# Nanobody substitutions against an Arthrobacter GIY-YIG protein

A tryptophan sits between a valine and a phenylalanine on one strand of the target, a GIY-YIG domain-containing protein from Arthrobacter sp. SW1. Glutamates flank this hydrophobic stretch, and helices lie nearby. The binder was a nanobody of 121 residues.

Target sequence: MPFAYMLRCSDGSYYVGSTQNLEIRLAQHQTGEGAAYTRRRRPVELVWFEEYARVDEAFAREKQVQGWSRAKREALIAGRYADLPRLSANRGSHGRQ

Starting nanobody: QVQLVESGGGLVQPGGSLRLSCAASGIISRILIAGWYRQAPGKQRELVARSPEYGPPKYADSVKGRFTISRDNDKSTVYLQMNSLKPEDTAVYYCNILVQNRVDFRTENSWGQGTQVTVSS

The predicted pose of the binder on its target:
Amino acid sequence: MPFAYMLRCSDGSYYVGSTQNLEIRLAQHQTGEGAAYTRRRRPVELVWFEEYARVDEAFAREKQVQGWSRAKREALIAGRYADLPRLSANRGSHGRQ
Amino acid sequence: QVQLVESGGGLVQPGGSLRLSCAASGIISRILIAGWYRQAPGKQRELVARSPEYGPPKYADSVKGRFTISRDNDKSTVYLQMNSLKPEDTAVYYCNILVQNRVDFRTENSWGQGTQVTVSS
């Protein structure tokens, strides 16, 4: 089952990814087998995720969220997904971790 | 470890209703994803309903409008309300829960042993 997800790392930064098996991928991140970025910033906490019917949809969402500012990512977490506020500022802006 | 106990299955006439319950026990901090699956004899297990911690639930097309997944986080219990039951809904229904431990953030994917639902005229 495809998911896009976001982790809060031990240094307060965020990591965004996608996977077809959320349980396995989360375990990989916690054991240091996930990504170089999260390996040095463990433990990590799952703070947002969203299920998709297709792999390409989850990947597209991952890339979209990776491009968001920290403020937009935090709004996503605070909005609890279903009622995410539409942020109108700077549609062309690039937020980078 | 998390243990799941399903209940609420049984025999019902077409058009009837049942409410399945899945009670989780053990050290549980967060239910990330709750779901119901079913398996008829000779068929693959299929998704019926899935509810992430946040966001809308998803349903199989065959049950949309008739089934509702819900949960009570205070009781660590997941429900499936099944209305307008049809013979084709006859199957063993399984609860599936992905949980996250509040202390170490480890996750566990758990399955119940299943409860039989039989819809026959």

All structures and binding effects described here came from computational prediction, not from experiment. Residues are numbered sequentially along each chain, without an antibody numbering scheme. Substitutions were always in the nanobody, and each variant was built on and compared with the working design, the best one up to that point.

## Phe105→Leu/Thr107→Gln

The first variant changed two CDR3 residues. Neither had assignable contacts, because the starting nanobody could not be placed reliably on the target. Predicted binding was weaker. The variant's placement was equally uncertain, leaving no structural explanation, and the starting design was kept.

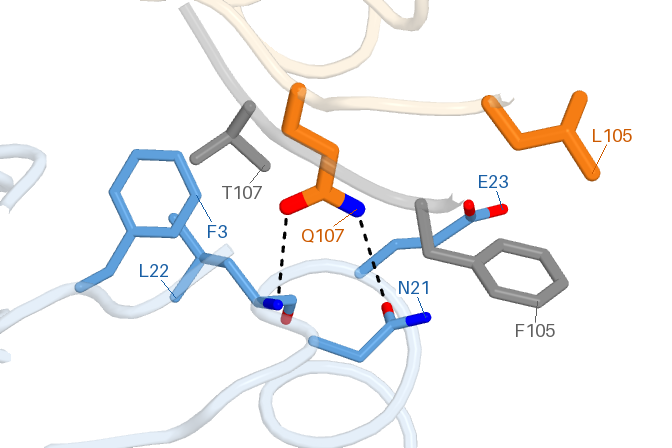
Phe105→Leu/Thr107→Gln near target Phe3, Asn21, Leu22 and Glu23, with old side chains in gray, new ones in orange and target residues in blue. Each close-up shows one of several predicted models, with close polar atoms joined by dashes; the discussion ignores those that don't recur across predictions.

## Leu32→Ile/Leu98→Trp

Leu32 in CDR1 became its β-branched isomer, and Leu98 in CDR3 became a bulky aromatic. Their original contacts were likewise unknown. The pair was predicted to weaken binding and was dropped. With no dependable binding mode on either side, neither substitution could be singled out.

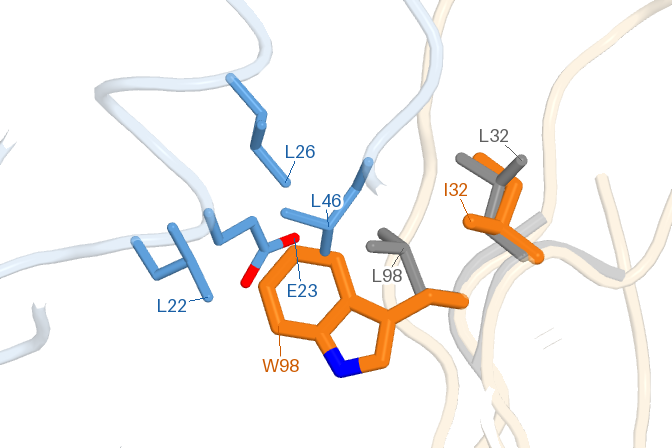
Leu32→Ile/Leu98→Trp near target Leu22, Glu23, Leu26 and Leu46.

## Glu53→Gln

This substitution removed a negative charge from CDR2, at a position with no established partner. Predicted binding was stronger, and the variant became the working design. The nanobody now adopted a defined orientation, with Gln53 against target Phe49. A neutral amide probably suited that ring, and the target's neighbouring Glu50 and Glu51, better than a carboxylate of similar size.

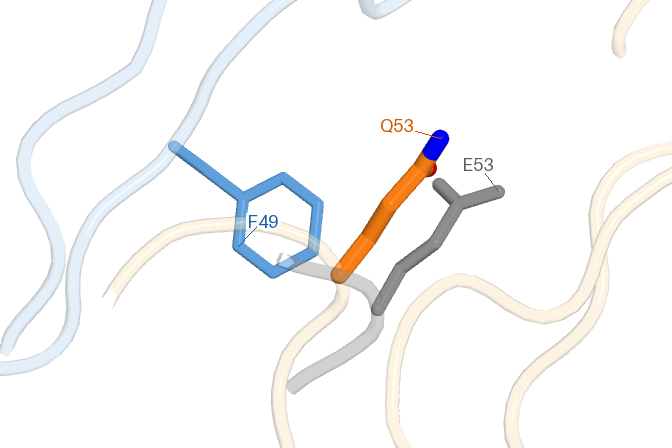
Glu53→Gln beside target Phe49.

## Phe105→Ile

In the working design, Phe105 rested on target Pro43, Val44 and Glu45, where a loop enters the strand. Isoleucine in its place was predicted to weaken binding greatly and was rejected. The complex lost its defined orientation, suggesting that this patch needed a broad, flat ring as well as hydrophobicity.

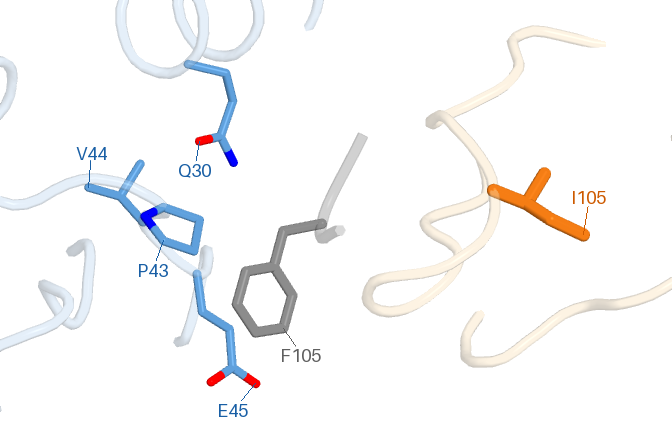
Phe105→Ile beside target Gln30, Pro43, Val44 and Glu45.

## Gln100→Ser/Phe105→Arg

Two CDR3 residues changed together: Gln100, which grazed target Glu45 and Leu46, and Phe105, which covered Pro43 to Glu45. Predicted binding was much weaker, and the working design stood. No reliable placement remained. Any attraction between arginine and target Glu45 apparently failed to offset the lost ring, the shorter side chain at position 100, or both.

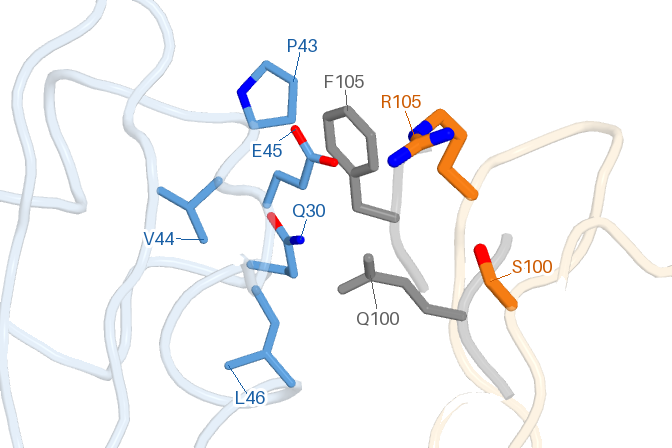
Gln100→Ser/Phe105→Arg beside target Gln30 and Pro43 through Leu46.

## Val103→Gly

Val103 in CDR3 made no persistent contact with the target. Removing its side chain was predicted to weaken binding, so valine stayed. The variant could not be positioned with confidence. Contacts did not explain the loss, although glycine may have loosened the loop carrying Gln100 and Phe105.

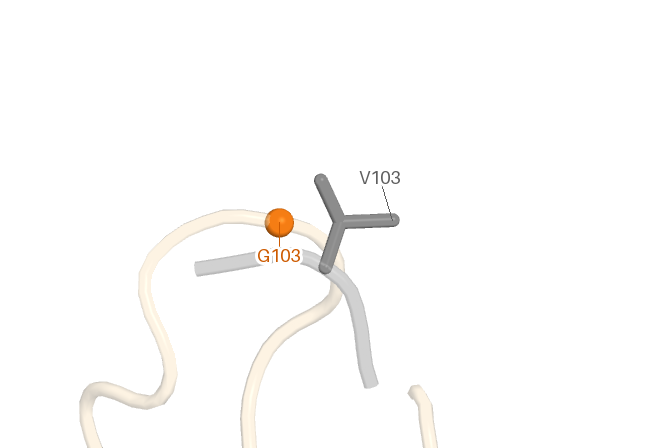
Val103→Gly, with no target residue close enough to be drawn.

## Leu98→Arg

Leu98 lay against Glu23 on a target helix, and arginine put a positive charge at this CDR3 position. Predicted binding became far weaker, and the substitution was discarded. The model gave no settled complex. Position 98 seemed to call for nonpolar packing, despite the acidic residue opposite.

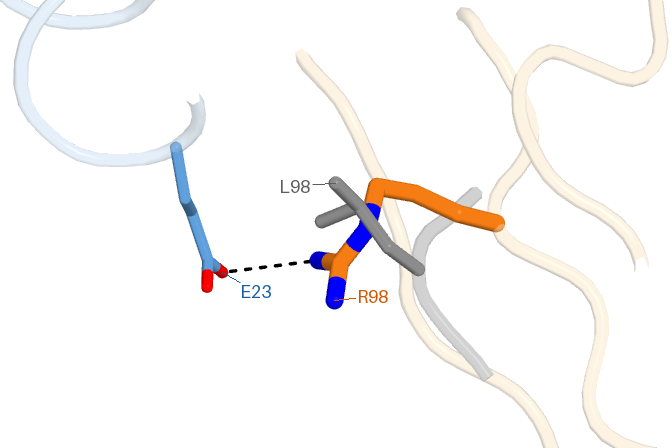
Leu98→Arg beside target Glu23.

## Leu98→Phe/Asn109→His

Both CDR3 residues faced target Glu23, Leu98 pressing against it and Asn109 only brushing it. Together the substitutions were predicted to strengthen binding, and both entered the working design. Phe98 kept the packing, while His109 remained a marginal contact. The phenyl ring may have covered the glutamate's methylene groups more fully, but the two contributions were not separated.

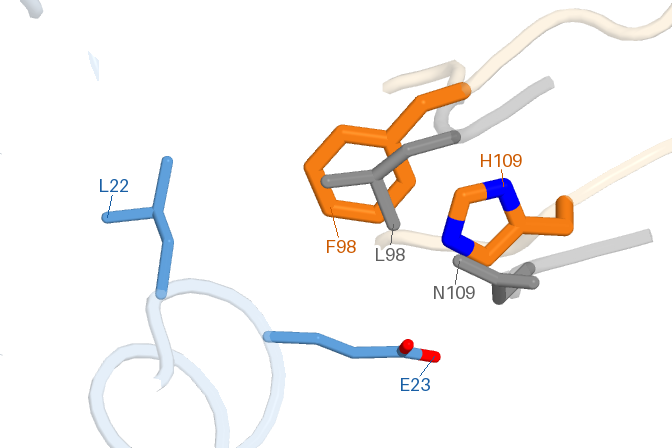
Leu98→Phe/Asn109→His beside target Leu22 and Glu23.

## Tyr54→His/Phe98→Val

Tyr54 in CDR2 hydrogen-bonded to the backbone of target Val47 and Ile77 and nestled against Val47, Trp48 and Phe49. Phe98 lay on target Glu23. With both replaced, predicted binding was much weaker, and neither substitution was retained. The binding mode became uncertain. Histidine probably could not match tyrosine's reach, and valine offered less surface than phenylalanine, so either could have been responsible.

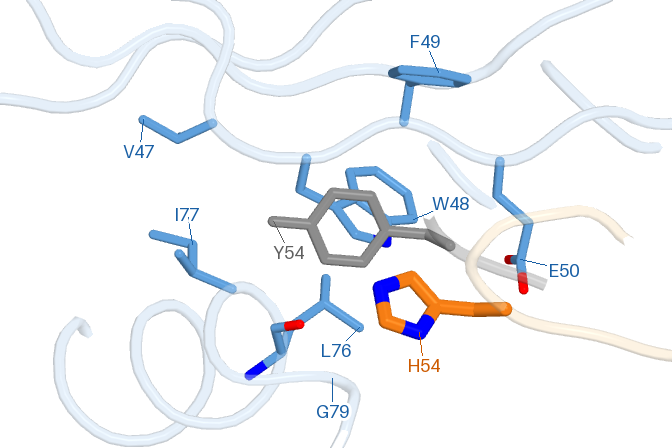
Tyr54→His/Phe98→Val, shown at position 54 with target Val47, Trp48, Phe49 and Ile77.

## Gly55→Pro

Gly55 in CDR2 lightly touched target Tyr81. Proline left predicted binding essentially unchanged, and the working design kept glycine. Pro55 had no lasting target contact, and its neighbour Tyr54 lost both the hydrogen bond to target Val47 and the packing on Phe49. Why those losses carried no apparent cost was unclear.

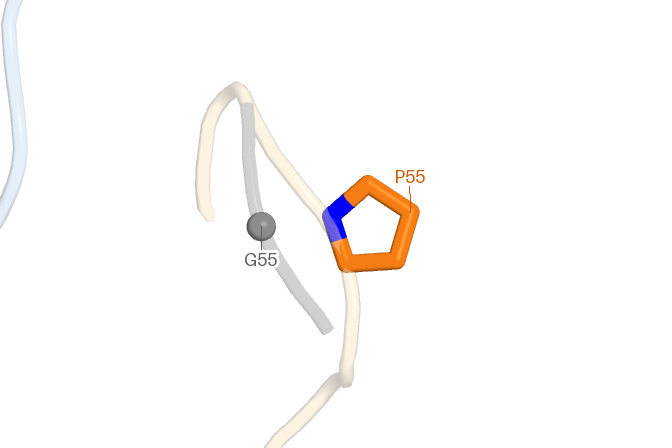
Gly55→Pro, with no target residue within drawing range.

## Arg50→Gln

Arg50 in CDR2 formed a salt bridge with target Glu51. The neutral glutamine was predicted to strengthen binding and was carried forward. Gln50 made only glancing contact with Glu51, so the contacts did not account for the gain. The bridge may have repaid too little of the cost of desolvating and ordering an arginine.

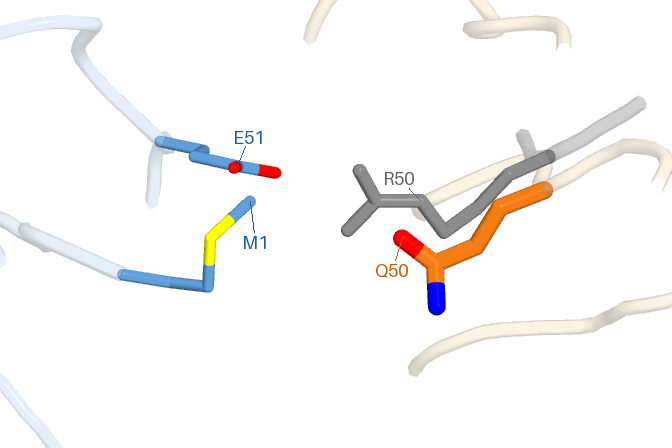
Arg50→Gln near target Met1 and Glu51.

## Pro57→Thr

Pro57, also in CDR2, had no regular partner on the target. Predicted binding was stronger with threonine, which joined the working design. Thr57 had no steady partner either, and a hydrogen bond that His109 had by then formed with target Glu23 disappeared. The benefit was presumably indirect, perhaps from freeing the CDR2 backbone of the proline ring.

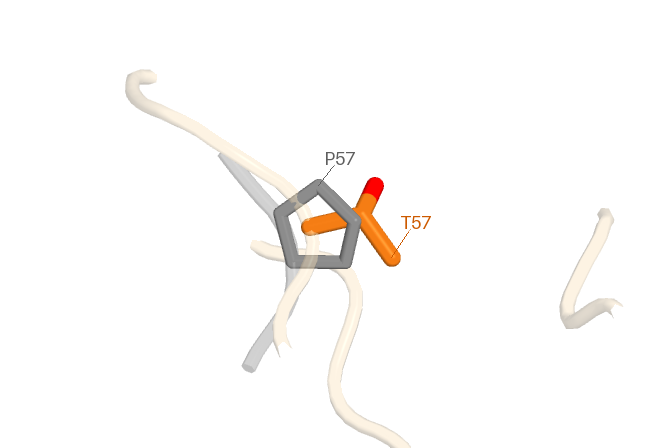
Pro57→Thr, with no target residue near enough to appear.

## Phe105→Gly

Phe105 still covered target Pro43, Val44 and Glu45 when glycine replaced it. The substitution was predicted to weaken binding severely and was set aside. No trustworthy orientation emerged, probably because the patch was left bare and CDR3 became more flexible.

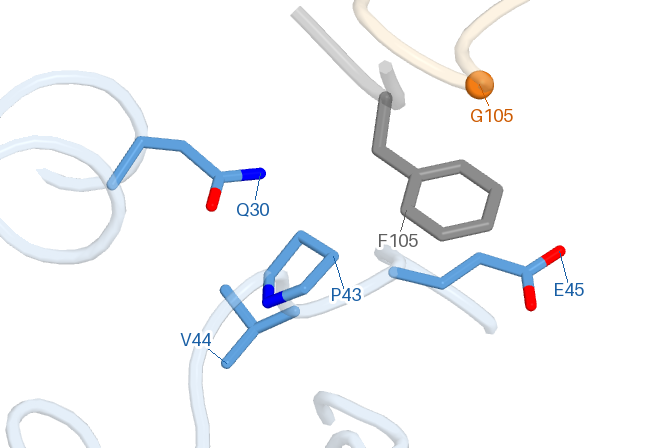
Glycine in place of Phe105, near target Gln30, Pro43, Val44 and Glu45.

## Gln100→Val

By this stage Gln100 lay against target Leu46 and hydrogen-bonded to its backbone. With valine, predicted binding was far weaker, so glutamine was retained. The nanobody no longer had a clear placement. Valine lacked a polar group and, like the serine tried earlier, probably fell short of the target's main chain.

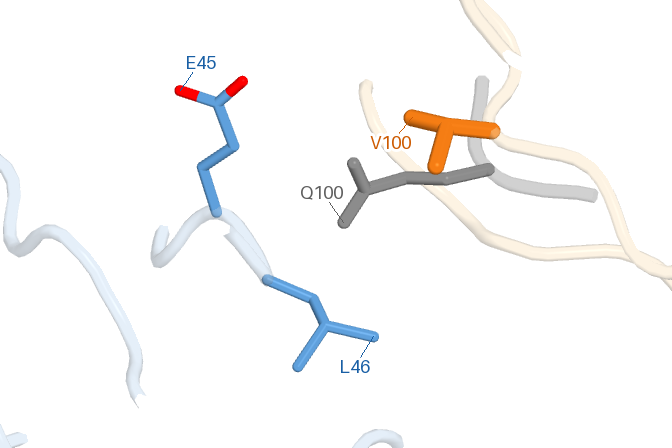
Gln100→Val beside target Glu45 and Leu46.

## Phe105→Val

Here a small branched side chain replaced the ring lying over target Pro43 to Glu45. Predicted binding was again much weaker, and the variant was rejected. As with isoleucine, the complex was poorly defined, consistent with a need for a wider packing face.

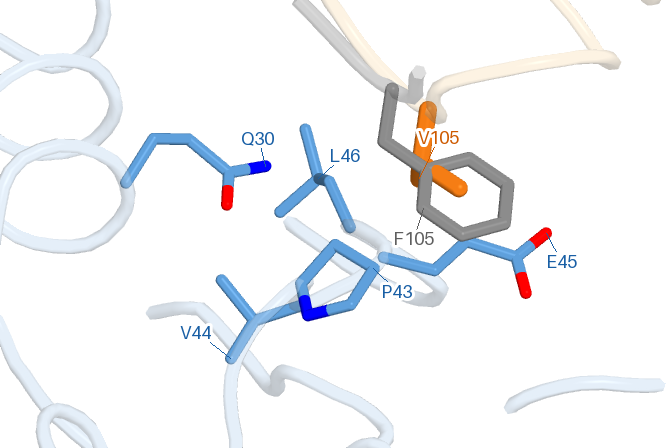
Phe105→Val beside target Gln30 and Pro43 through Leu46.

## Phe105→Leu

Leucine, previously tried in a pair, was now introduced alone at the contact with target Pro43, Val44 and Glu45. It was predicted to weaken binding greatly, and phenylalanine stayed. Leu105 reached the same three residues and added a backbone hydrogen bond with target Gln30. However, nanobody Leu32 and Gln100 both lost their packing on target Leu46, and the Gln100 hydrogen bond broke. The ring therefore seemed to help hold other parts of the interface in register.

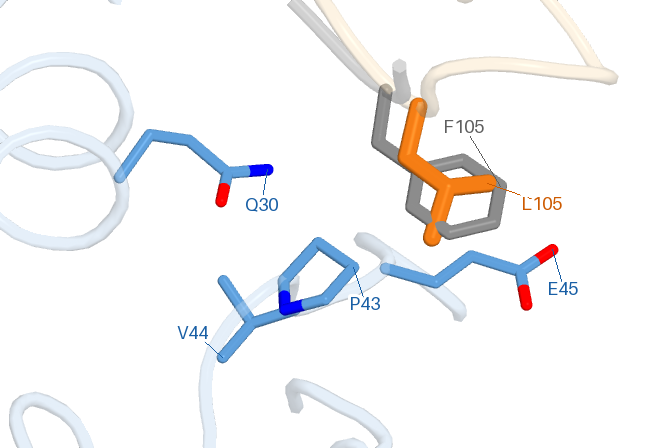
Phe105→Leu beside target Gln30, Pro43, Val44 and Glu45.

## The resulting design

The best design carried Arg50→Gln/Glu53→Gln/Pro57→Thr/Leu98→Phe/Asn109→His. Its predicted binding was far stronger than that of the starting nanobody, and its interface was modelled with confidence.

Final nanobody: QVQLVESGGGLVQPGGSLRLSCAASGIISRILIAGWYRQAPGKQRELVAQSPQYGPTKYADSVKGRFTISRDNDKSTVYLQMNSLKPEDTAVYYCNIFVQNRVDFRTEHSWGQGTQVTVSS

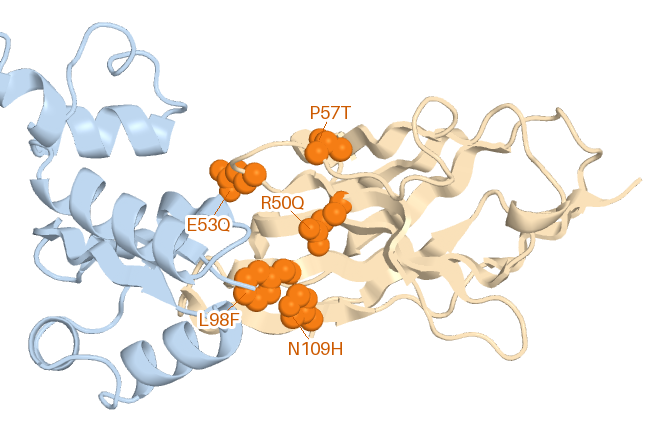
The whole final complex, with the target in pale blue, the nanobody in pale orange and side chains differing from the start as orange spheres.

## What the target asked of a binder

The predictions favored aromatic packing combined with hydrogen bonds to the target's backbone. The clearest preference was for phenylalanine at nanobody position 105, over target Pro43 to Glu45. Gln100 and Arg30 supplied long polar side chains at target Leu46 and hydrogen-bonded to its backbone. Tyr54 bonded to the backbone of target Val47 and Ile77 and lay against Trp48 and Phe49, although it was never replaced alone.

Target Phe49 was also covered by nanobody Leu32, Ile33 and Gln53, with a neutral amide preferred over an acid at position 53. On the helix, target Leu22 and Glu23 met Phe98, which had arrived together with His109, and target Leu26 met Thr107. Nanobody Lys58 formed a salt bridge with target Glu51, an untested contact, while glutamine was favored at position 50 and threonine at 57.

The predictions disfavored aliphatic residues or glycine at position 105, valine at 100 and glycine at 103. They also argued against choosing arginine simply because a target glutamate lay opposite: at both positions 50 and 98, an uncharged side chain gave stronger predicted binding.